# A minibinder against a tyrosine-bearing patch of a DUF5655 protein

A tyrosine on a loop marked the binding site of this target, a DUF5655 domain-containing protein from the Bacteroidota/Chlorobiota group. Its ring lay beside a leucine, two phenylalanines and a pair of prolines, with charged residues around them. All structures and changes in binding described here came from computation, not experiment.

Target sequence: MKDKLTESFLLSIEEIEPILLKEHFKKYSFVKKGYAYFIQYRRKDCEVEFIFGPPEFQIEFIVFTTKGKFSFKDLLKEPDIANWVKKNKYNQADRRDIRNEIVWFVELLKISLPIIE

Starting binder, 69 residues: SKLDPYEIELSILGIRYGIDLLKQNPKNVKEAKRYYNKAKKLAKRASKEDKELLKELEREIKKAEKALQ

Co-folded model of the target and the binder:
């Protein structure tokens, strides 16, 4: 039986693909390694990667540009991005929601690209 | 506050992963036990309102106990 969290992650990725296409990203890679999923989208000189899997089964969000690799922790080092995160906190009413988290990462990507490209 | 059903689903996934790690290599016993112990703690705190998820978690806990013997 396929796990519900894994299914939610994969469905959420499919849902945001049109949004990434509008931002000129195209699907570059989809790799499953055991319980882990690595999904990459590329546009000229930029790549975004979503990772879901062990050990924590948390969503990792990584952006690559000509300036380097930017994990979420790296993005928070940029003052304007950190300020945006404070003002636009992921709103978790009663429950964590994988879909809302992925959608939120896409919004983070949009505000980060002008700064880190 | 109330236990989030997301945390129960995460524990179920973690236990399944841990069981599969043991099937691949008995040396992975420490990591598998970590998922098992985390799930046992969660099962003790689980809300009655999440009965279906709790039943599934308890089934996976029993599977892990057999695999760790």
């Amino acid at each position: 039986m396929k796990d519900k969290l894994t299914e939610s992650f994969l469905l959420s990725i499919e849902e945001i693909e049109p949004i990434l296409l509008k931002e000129h990203f195209k699907k570059y890679s989809f790799v499953k390694k055991g319980y882990a999923y690595f999904i990459q989208y590329r546009r000229k000189d930029c790549e975004v990667e979503f990772i879901f899997g062990p050990p924590e089964f948390q969503i990792e969000f990584i952006v690559f540009t000509t300036k380097g690799k930017f994990s979420f922790k790296d993005l928070l080092k940029e003052p304007d991005i950190a300020n945006w995160v404070k003002k636009n906190k992921y709103n978790q009413a009663d429950r964590r929601d994988i879909r809302n988290e992925i959608v939120w990462f896409v919004e983070l990507l949009k505000i980060s690209l002008p700064i880190i490209e | 506050s109330k236990l989030d059903p997301y945390e129960i689903e995460l524990s179920i996934l973690g236990i399944r992963y841990g069981i599969d790690l043991l099937k691949q290599n008995p040396k992975n016993v420490k990591e598998a036990k970590r998922y098992y112990n985390k799930a046992k703690k969660l099962a003790k705190r689980a809300s009655k309102e999440d009965k279906e998820l709790l039943k599934e978690l308890e089934r996976e806990i029993k599977k892990a106990e057999k695999a760790l013997q």

The binder's first helix lay across the patch, from the target's Arg96 past Leu5 and Phe57 to Tyr35. The binder had a Tyr35 of its own, on its second helix. Every mutation below was in the binder, and each variant was built on the running best and compared with it.

## The periphery and the two Tyr35 residues

Ala67Glu left predicted affinity essentially unchanged and was not kept. Neither side chain at this third-helix position made steady contact with the target.

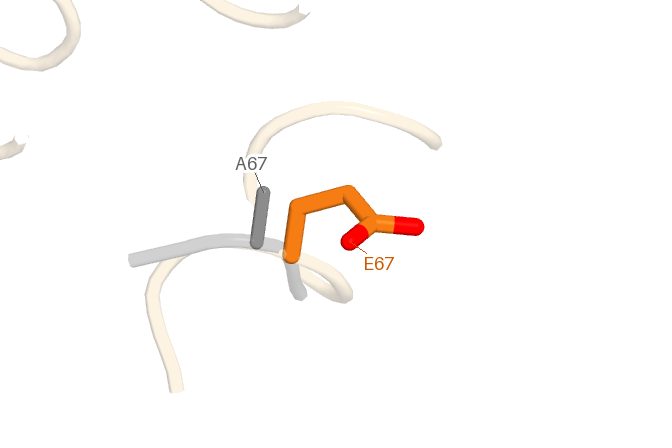
Ala67Glu, with no target residue near enough to draw; close-ups show old side chains in gray, new ones in orange and target residues in blue. These views use one predicted model apiece and draw its polar contacts as dashes; the text goes by what most predictions agree on, which may be fewer bonds.

Asp20Glu/Tyr35Ser lowered predicted affinity, and the complex could no longer be modelled reliably. Asp20 had packed against and hydrogen-bonded to the target's Tyr35, while the binder's Tyr35 had rested on the target's Pro55 and bonded to its backbone. Lengthening the acid or removing the ring could each have been responsible.

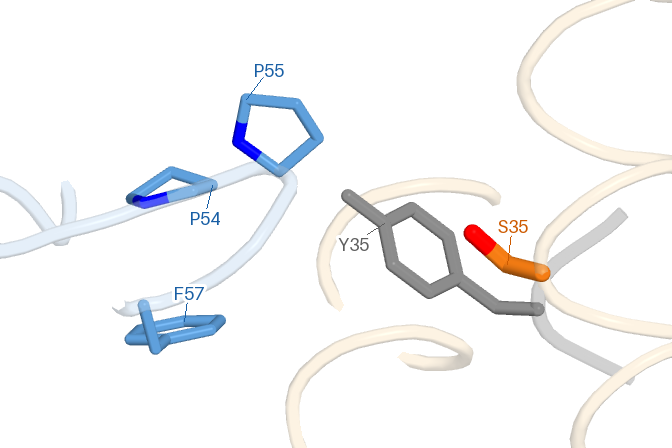
Tyr35Ser near the target's Pro54, Pro55 and Phe57.

## The first helix over Leu5

With Leu13Gln, predicted affinity was lower and the binder's placement uncertain. Leu13 had sat at the centre of the site, touching the target's Asp3, Leu5, Tyr35, Phe52 and Phe57. A polar amide probably could not repay the cost of shedding water in such oily surroundings.

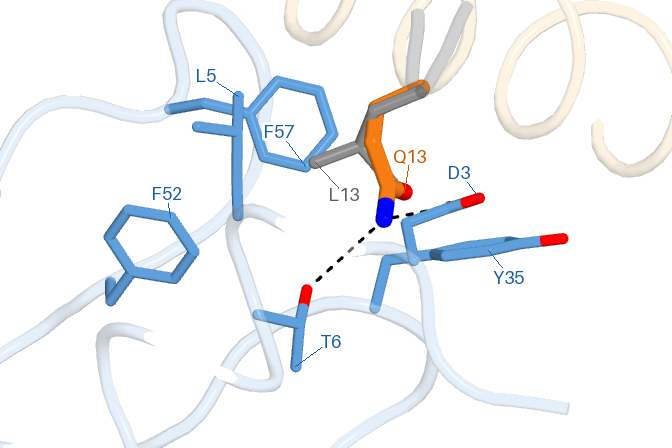
Leu13Gln among the target's Leu5, Tyr35, Phe52 and Phe57.

Glu9Val also gave lower predicted affinity, without a dependable binding geometry. Glu9 had leaned on the target's Leu5. Valine, which branches close to the backbone and is less at home in a helix, may have fitted this edge poorly.

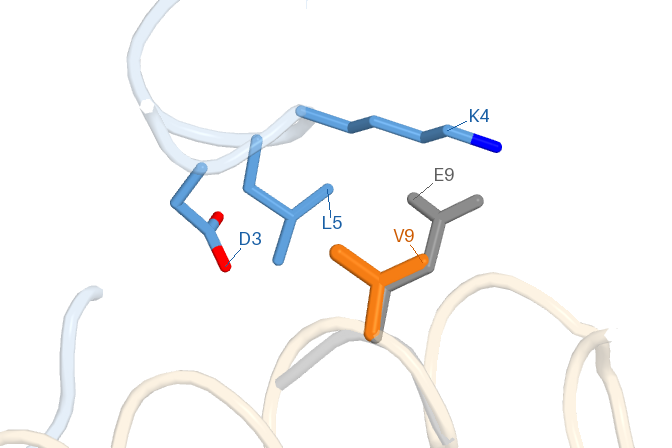
Glu9Val, overlaid on the earlier pose, beside the target's Asp3, Lys4 and Leu5.

Ile8Leu/Glu9Asn raised predicted affinity and became the running best. Position 8 had no steady target contact before or after. Asn9 kept the contact with the target's Leu5 and added Lys4, although the binder's Arg16 lost its salt bridge to the target's Asp3. Either the new packing or leucine's greater preference for helices might have helped; the mutations were not tried separately.

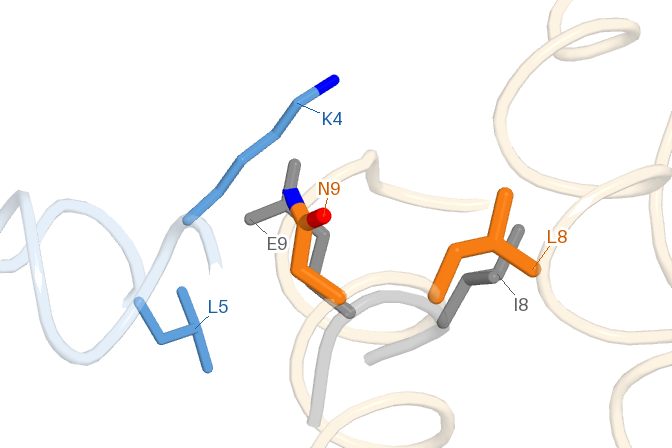
Ile8Leu/Glu9Asn with the target's Lys4 and Leu5.

## The aromatic patch and its borders

Predicted affinity fell sharply with Leu13Trp/Gly14Ile, and no credible complex emerged. Leu13 was already closely surrounded, and Gly14 had just grazed the target's Phe57. Enlarging both plausibly held the helix off the surface, though either alone might have done so.

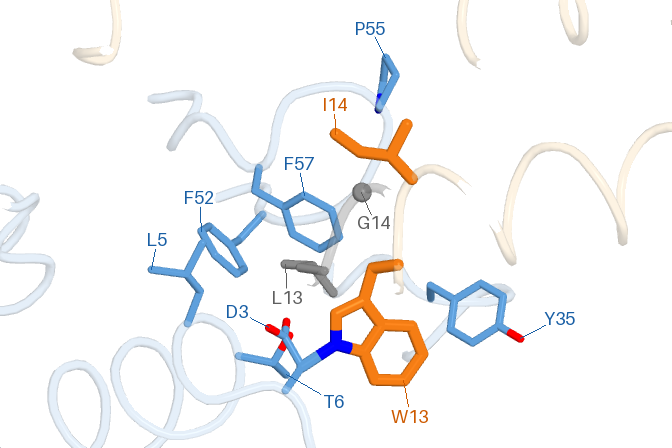
Leu13Trp/Gly14Ile against the target's Leu5, Tyr35, Phe52 and Phe57.

Asp20Asn/Arg34Gln brought much lower predicted affinity and left the docking in doubt. Asp20 had bonded to the target's Tyr35, whereas Arg34 had only brushed the target's Pro55. Each mutation removed a charge, and the loss could not be assigned to one of them.

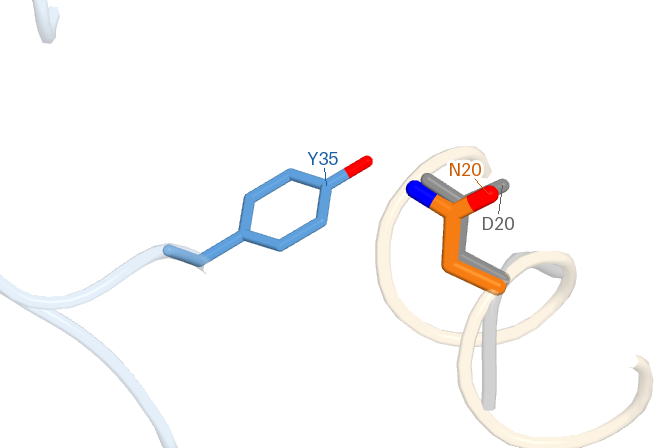
Asp20Asn, overlaid on the earlier pose, next to the target's Tyr35.

For Leu10Phe, predicted affinity was far lower, with no trustworthy placement. Leu10 had fitted against the target's Leu5 and Phe57. Phenylalanine is also hydrophobic, so its larger, flatter shape was the likelier problem.

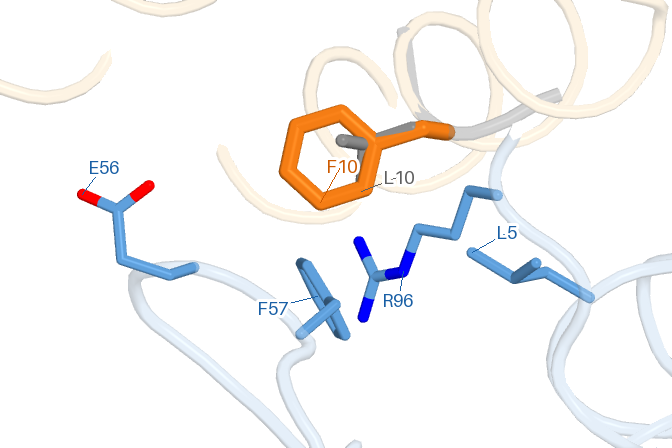
Leu10Phe near the target's Leu5, Glu56, Phe57 and Arg96.

Tyr17Leu cut predicted affinity steeply and left the binding mode unresolved. Tyr17 had spanned the target's Tyr35, Pro54 and Phe57. Leucine offered neither its reach, its flat ring nor its hydroxyl, any of which might have mattered.

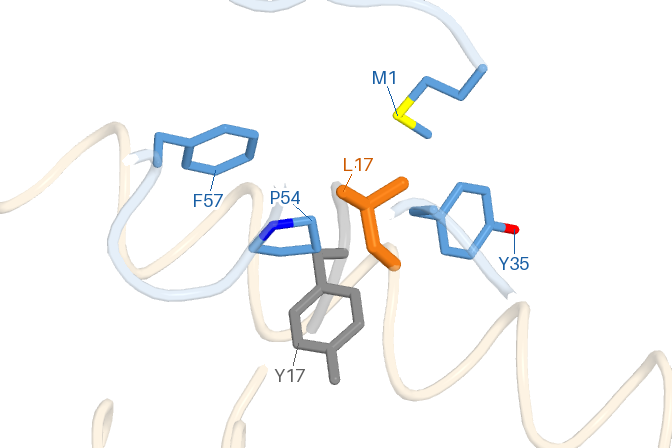
Tyr17Leu facing the target's Tyr35, Pro54 and Phe57.

A large drop in predicted affinity followed Tyr6Leu, again without a reliable model. Tyr6 had packed against the target's Leu5 and Arg96. An aromatic face can lie along an arginine side chain, an arrangement that leucine presumably could not reproduce.

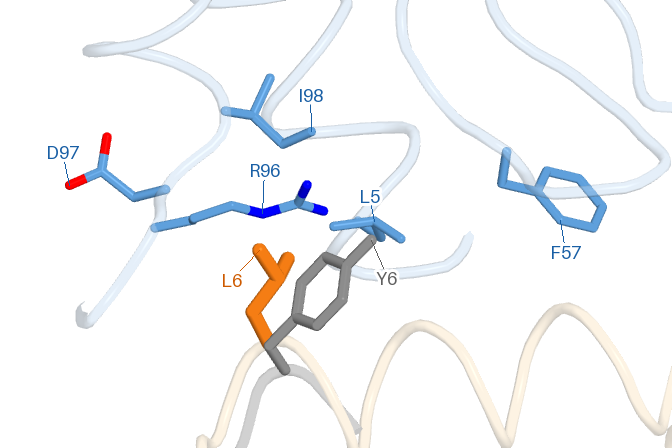
Tyr6Leu near the target's Leu5, Phe57, Arg96 and Ile98.

## The third helix

Asp50Tyr gave higher predicted affinity and joined Leu8 and Asn9 in the running best. Neither the aspartate nor the tyrosine touched the target steadily at this stage, so direct contacts did not explain the gain.

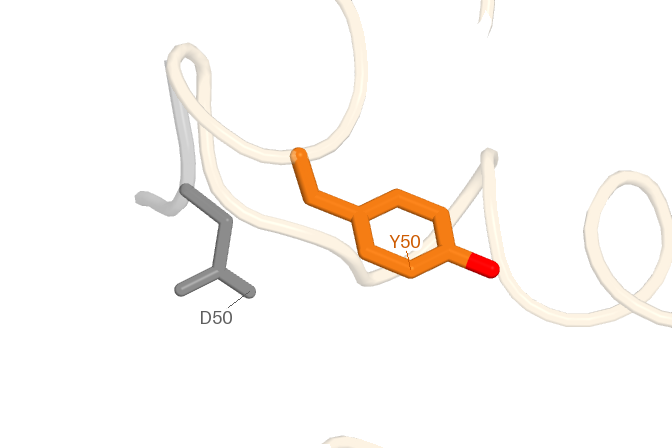
Asp50Tyr, with the old binder overlaid on the new pose and no target residue close enough to show.

## From Tyr35 to Arg96 on the target

Tyr17Ile made predicted affinity much lower, and the binder found no convincing position. Like leucine, isoleucine was apparently no substitute for tyrosine against the target's Tyr35, Pro54 and Phe57, despite being hydrophobic.

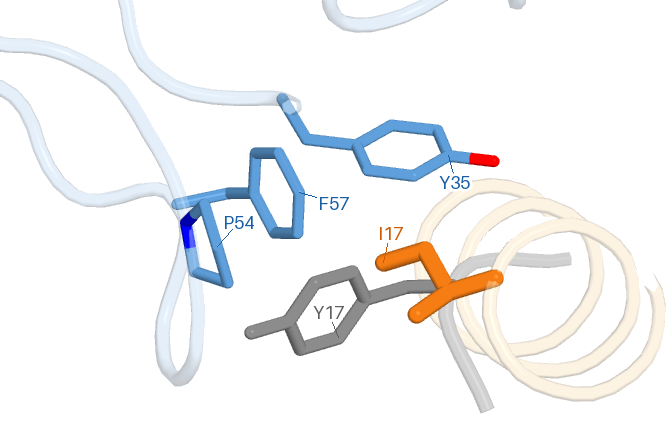
Tyr17Ile beside the target's Tyr35, Pro54 and Phe57.

Predicted affinity was far lower for Asp4Tyr/Leu13Asn, whose complex was also uncertain. In the running best, Asp4 formed a salt bridge with the target's Arg96, and Leu13 filled the hydrophobic centre. The earlier glutamine result made a polar residue at 13 suspect, but losing the acid may have contributed too.

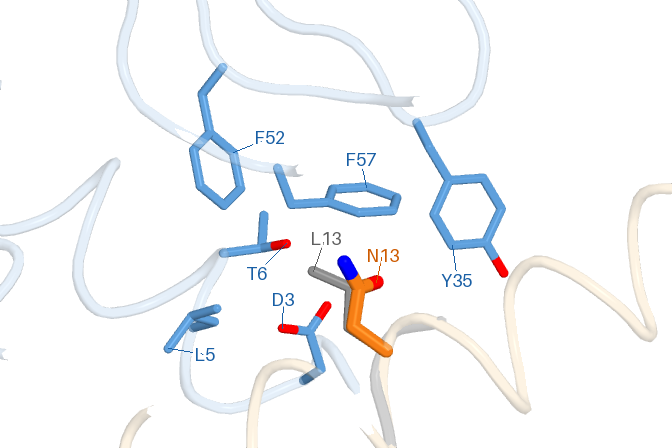
Leu13Asn, overlaid on the earlier pose, among the target's Leu5, Tyr35, Phe52 and Phe57.

Asn9Arg lowered predicted affinity. Arg9 touched the target's Lys4 and Leu5, where Asn9 by then touched only Lys4, but the binder's Glu7 stopped packing against the target's Arg96. A positive charge beside the lysine may have been unfavorable, and the extra contact evidently did not compensate.

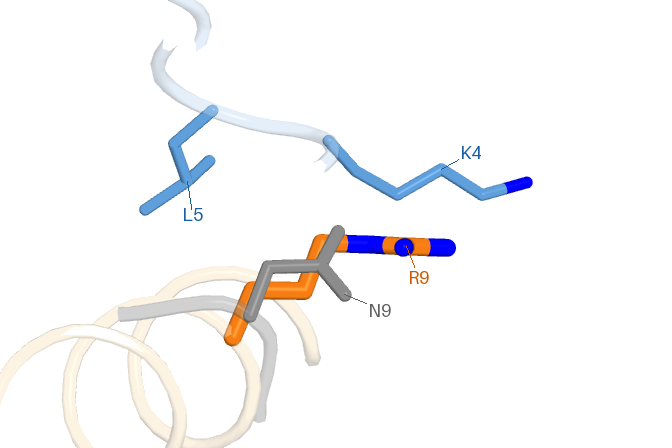
Asn9Arg alongside the target's Lys4 and Leu5.

Tyr6Phe/Lys38Trp reduced predicted affinity greatly. Phe6 retained the contacts with the target's Leu5 and Arg96 and added Ile98, while position 38 made no steady contact in either form. However, the binder's Asp4 and Glu7 both lost salt bridges to Arg96, and Glu7 its packing there. The tyrosine hydroxyl may have helped organize this corner, though the tryptophan could not be ruled out as the cause.

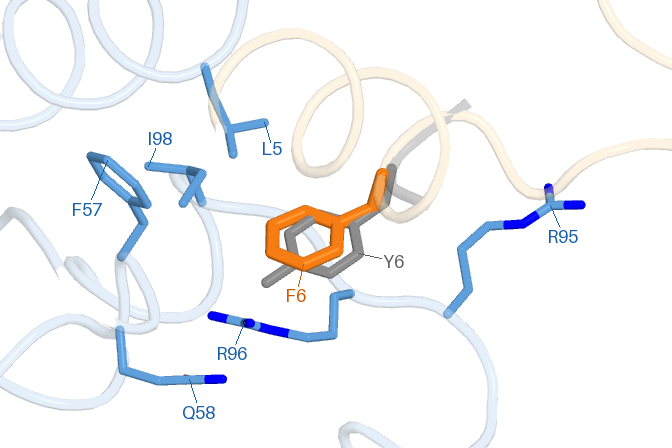
Tyr6Phe near the target's Leu5, Arg95, Arg96 and Ile98.

With Leu10Ile, predicted affinity was much lower. Ile10 still met the target's Leu5 but no longer reached Phe57. The binder's Glu7 also let go of the target's Arg96, and Asn9 of Lys4. Together with the phenylalanine result, this suggested that the position depended on leucine's particular shape.

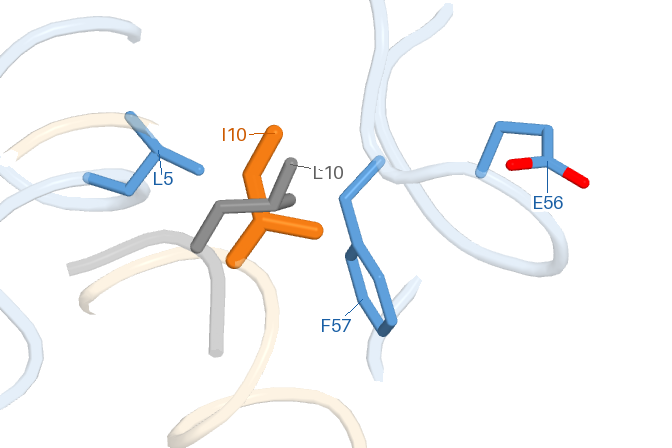
Leu10Ile with the target's Leu5, Glu56 and Phe57.

## Around the target's Tyr35 and N-terminus

Arg16Phe produced far higher predicted affinity and was carried forward. Arg16 had been linked to the target's Tyr35 by a backbone hydrogen bond; Phe16 instead packed against Met1, Asp3 and Tyr35. The binder's Ile12 and Glu49 also gained contact with Met1, Glu49 bonding to its backbone. The ring probably completed a hydrophobic seat for the methionine, outweighing the loss of Asp20's hydrogen bond to the target's Tyr35.

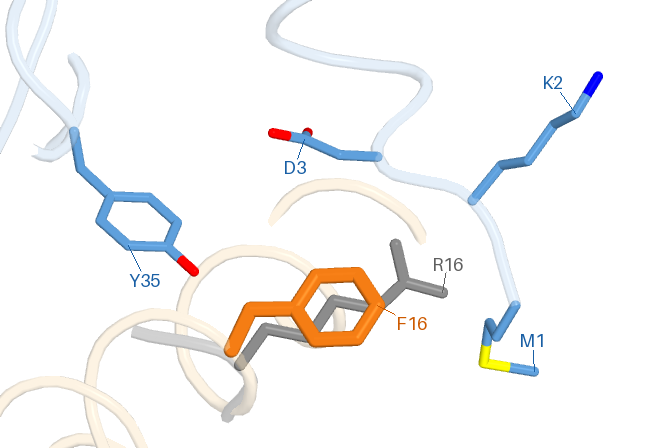
Arg16Phe beside the target's Met1, Lys2, Asp3 and Tyr35.

Tyr17Phe sent predicted affinity far lower, and the docking became unreliable. The mutation kept the ring that had lain against the target's Tyr35, Pro54 and Phe57, removing only the hydroxyl. All the replacements at 17 lacked that group, which suggested it mattered, although no hydrogen bond to the target was seen to explain why.

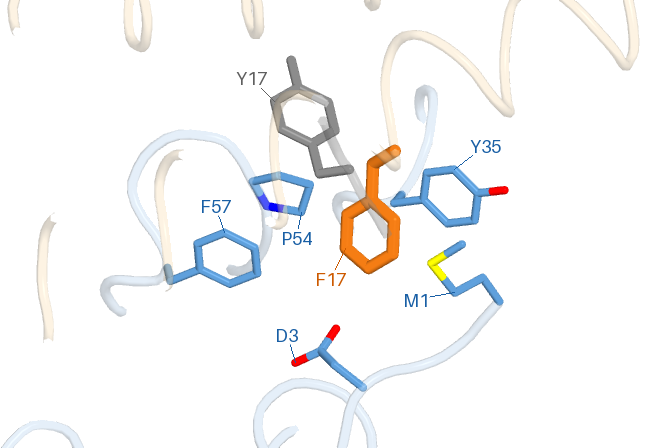
Tyr17Phe near the target's Met1, Tyr35, Pro54 and Phe57.

## The assembled interface

The best design overall carried Ile8Leu/Glu9Asn/Arg16Phe/Asp50Tyr. Its predicted affinity was far higher than that of the starting binder, and its interface was modelled with confidence.

Final binder: SKLDPYELNLSILGIFYGIDLLKQNPKNVKEAKRYYNKAKKLAKRASKEYKELLKELEREIKKAEKALQ

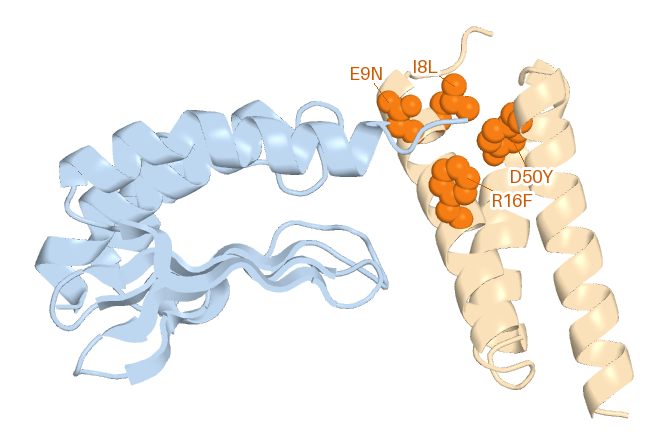
The final complex, with the target in pale blue, the binder in pale orange and side chains that differ from the start as orange spheres.

The predictions favored a closely fitted hydrophobic stripe along the binder's first helix: leucine at 10 against the target's Leu5 and Phe57, leucine at 13 in the centre, and tyrosine at 17 over the target's Tyr35, Pro54 and Phe57. Phenylalanine at 16 extended the stripe to the target's Met1, which the binder's Ile12, Glu49, Tyr50 and Leu53 also surrounded in the final model.

At the rim, the models favored tyrosine at 6, packed against the target's Leu5 and Arg96 and bonded to the Arg95 backbone, with Asp4 pairing with Arg96. A small neutral amide at 9 suited the target's Lys4. The binder's Asp20 rested on the target's Tyr35, its own Tyr35 held Pro55, and its Arg34 and Lys38 paired with Glu56, though none of these was tested alone.

The predictions argued against a polar residue at 13, added bulk across 13 and 14, valine or arginine at 9, and leucine at 6. They also disfavored seemingly mild exchanges in the stripe, where even isoleucine for Leu10 or phenylalanine for Tyr17 cost a great deal of predicted affinity.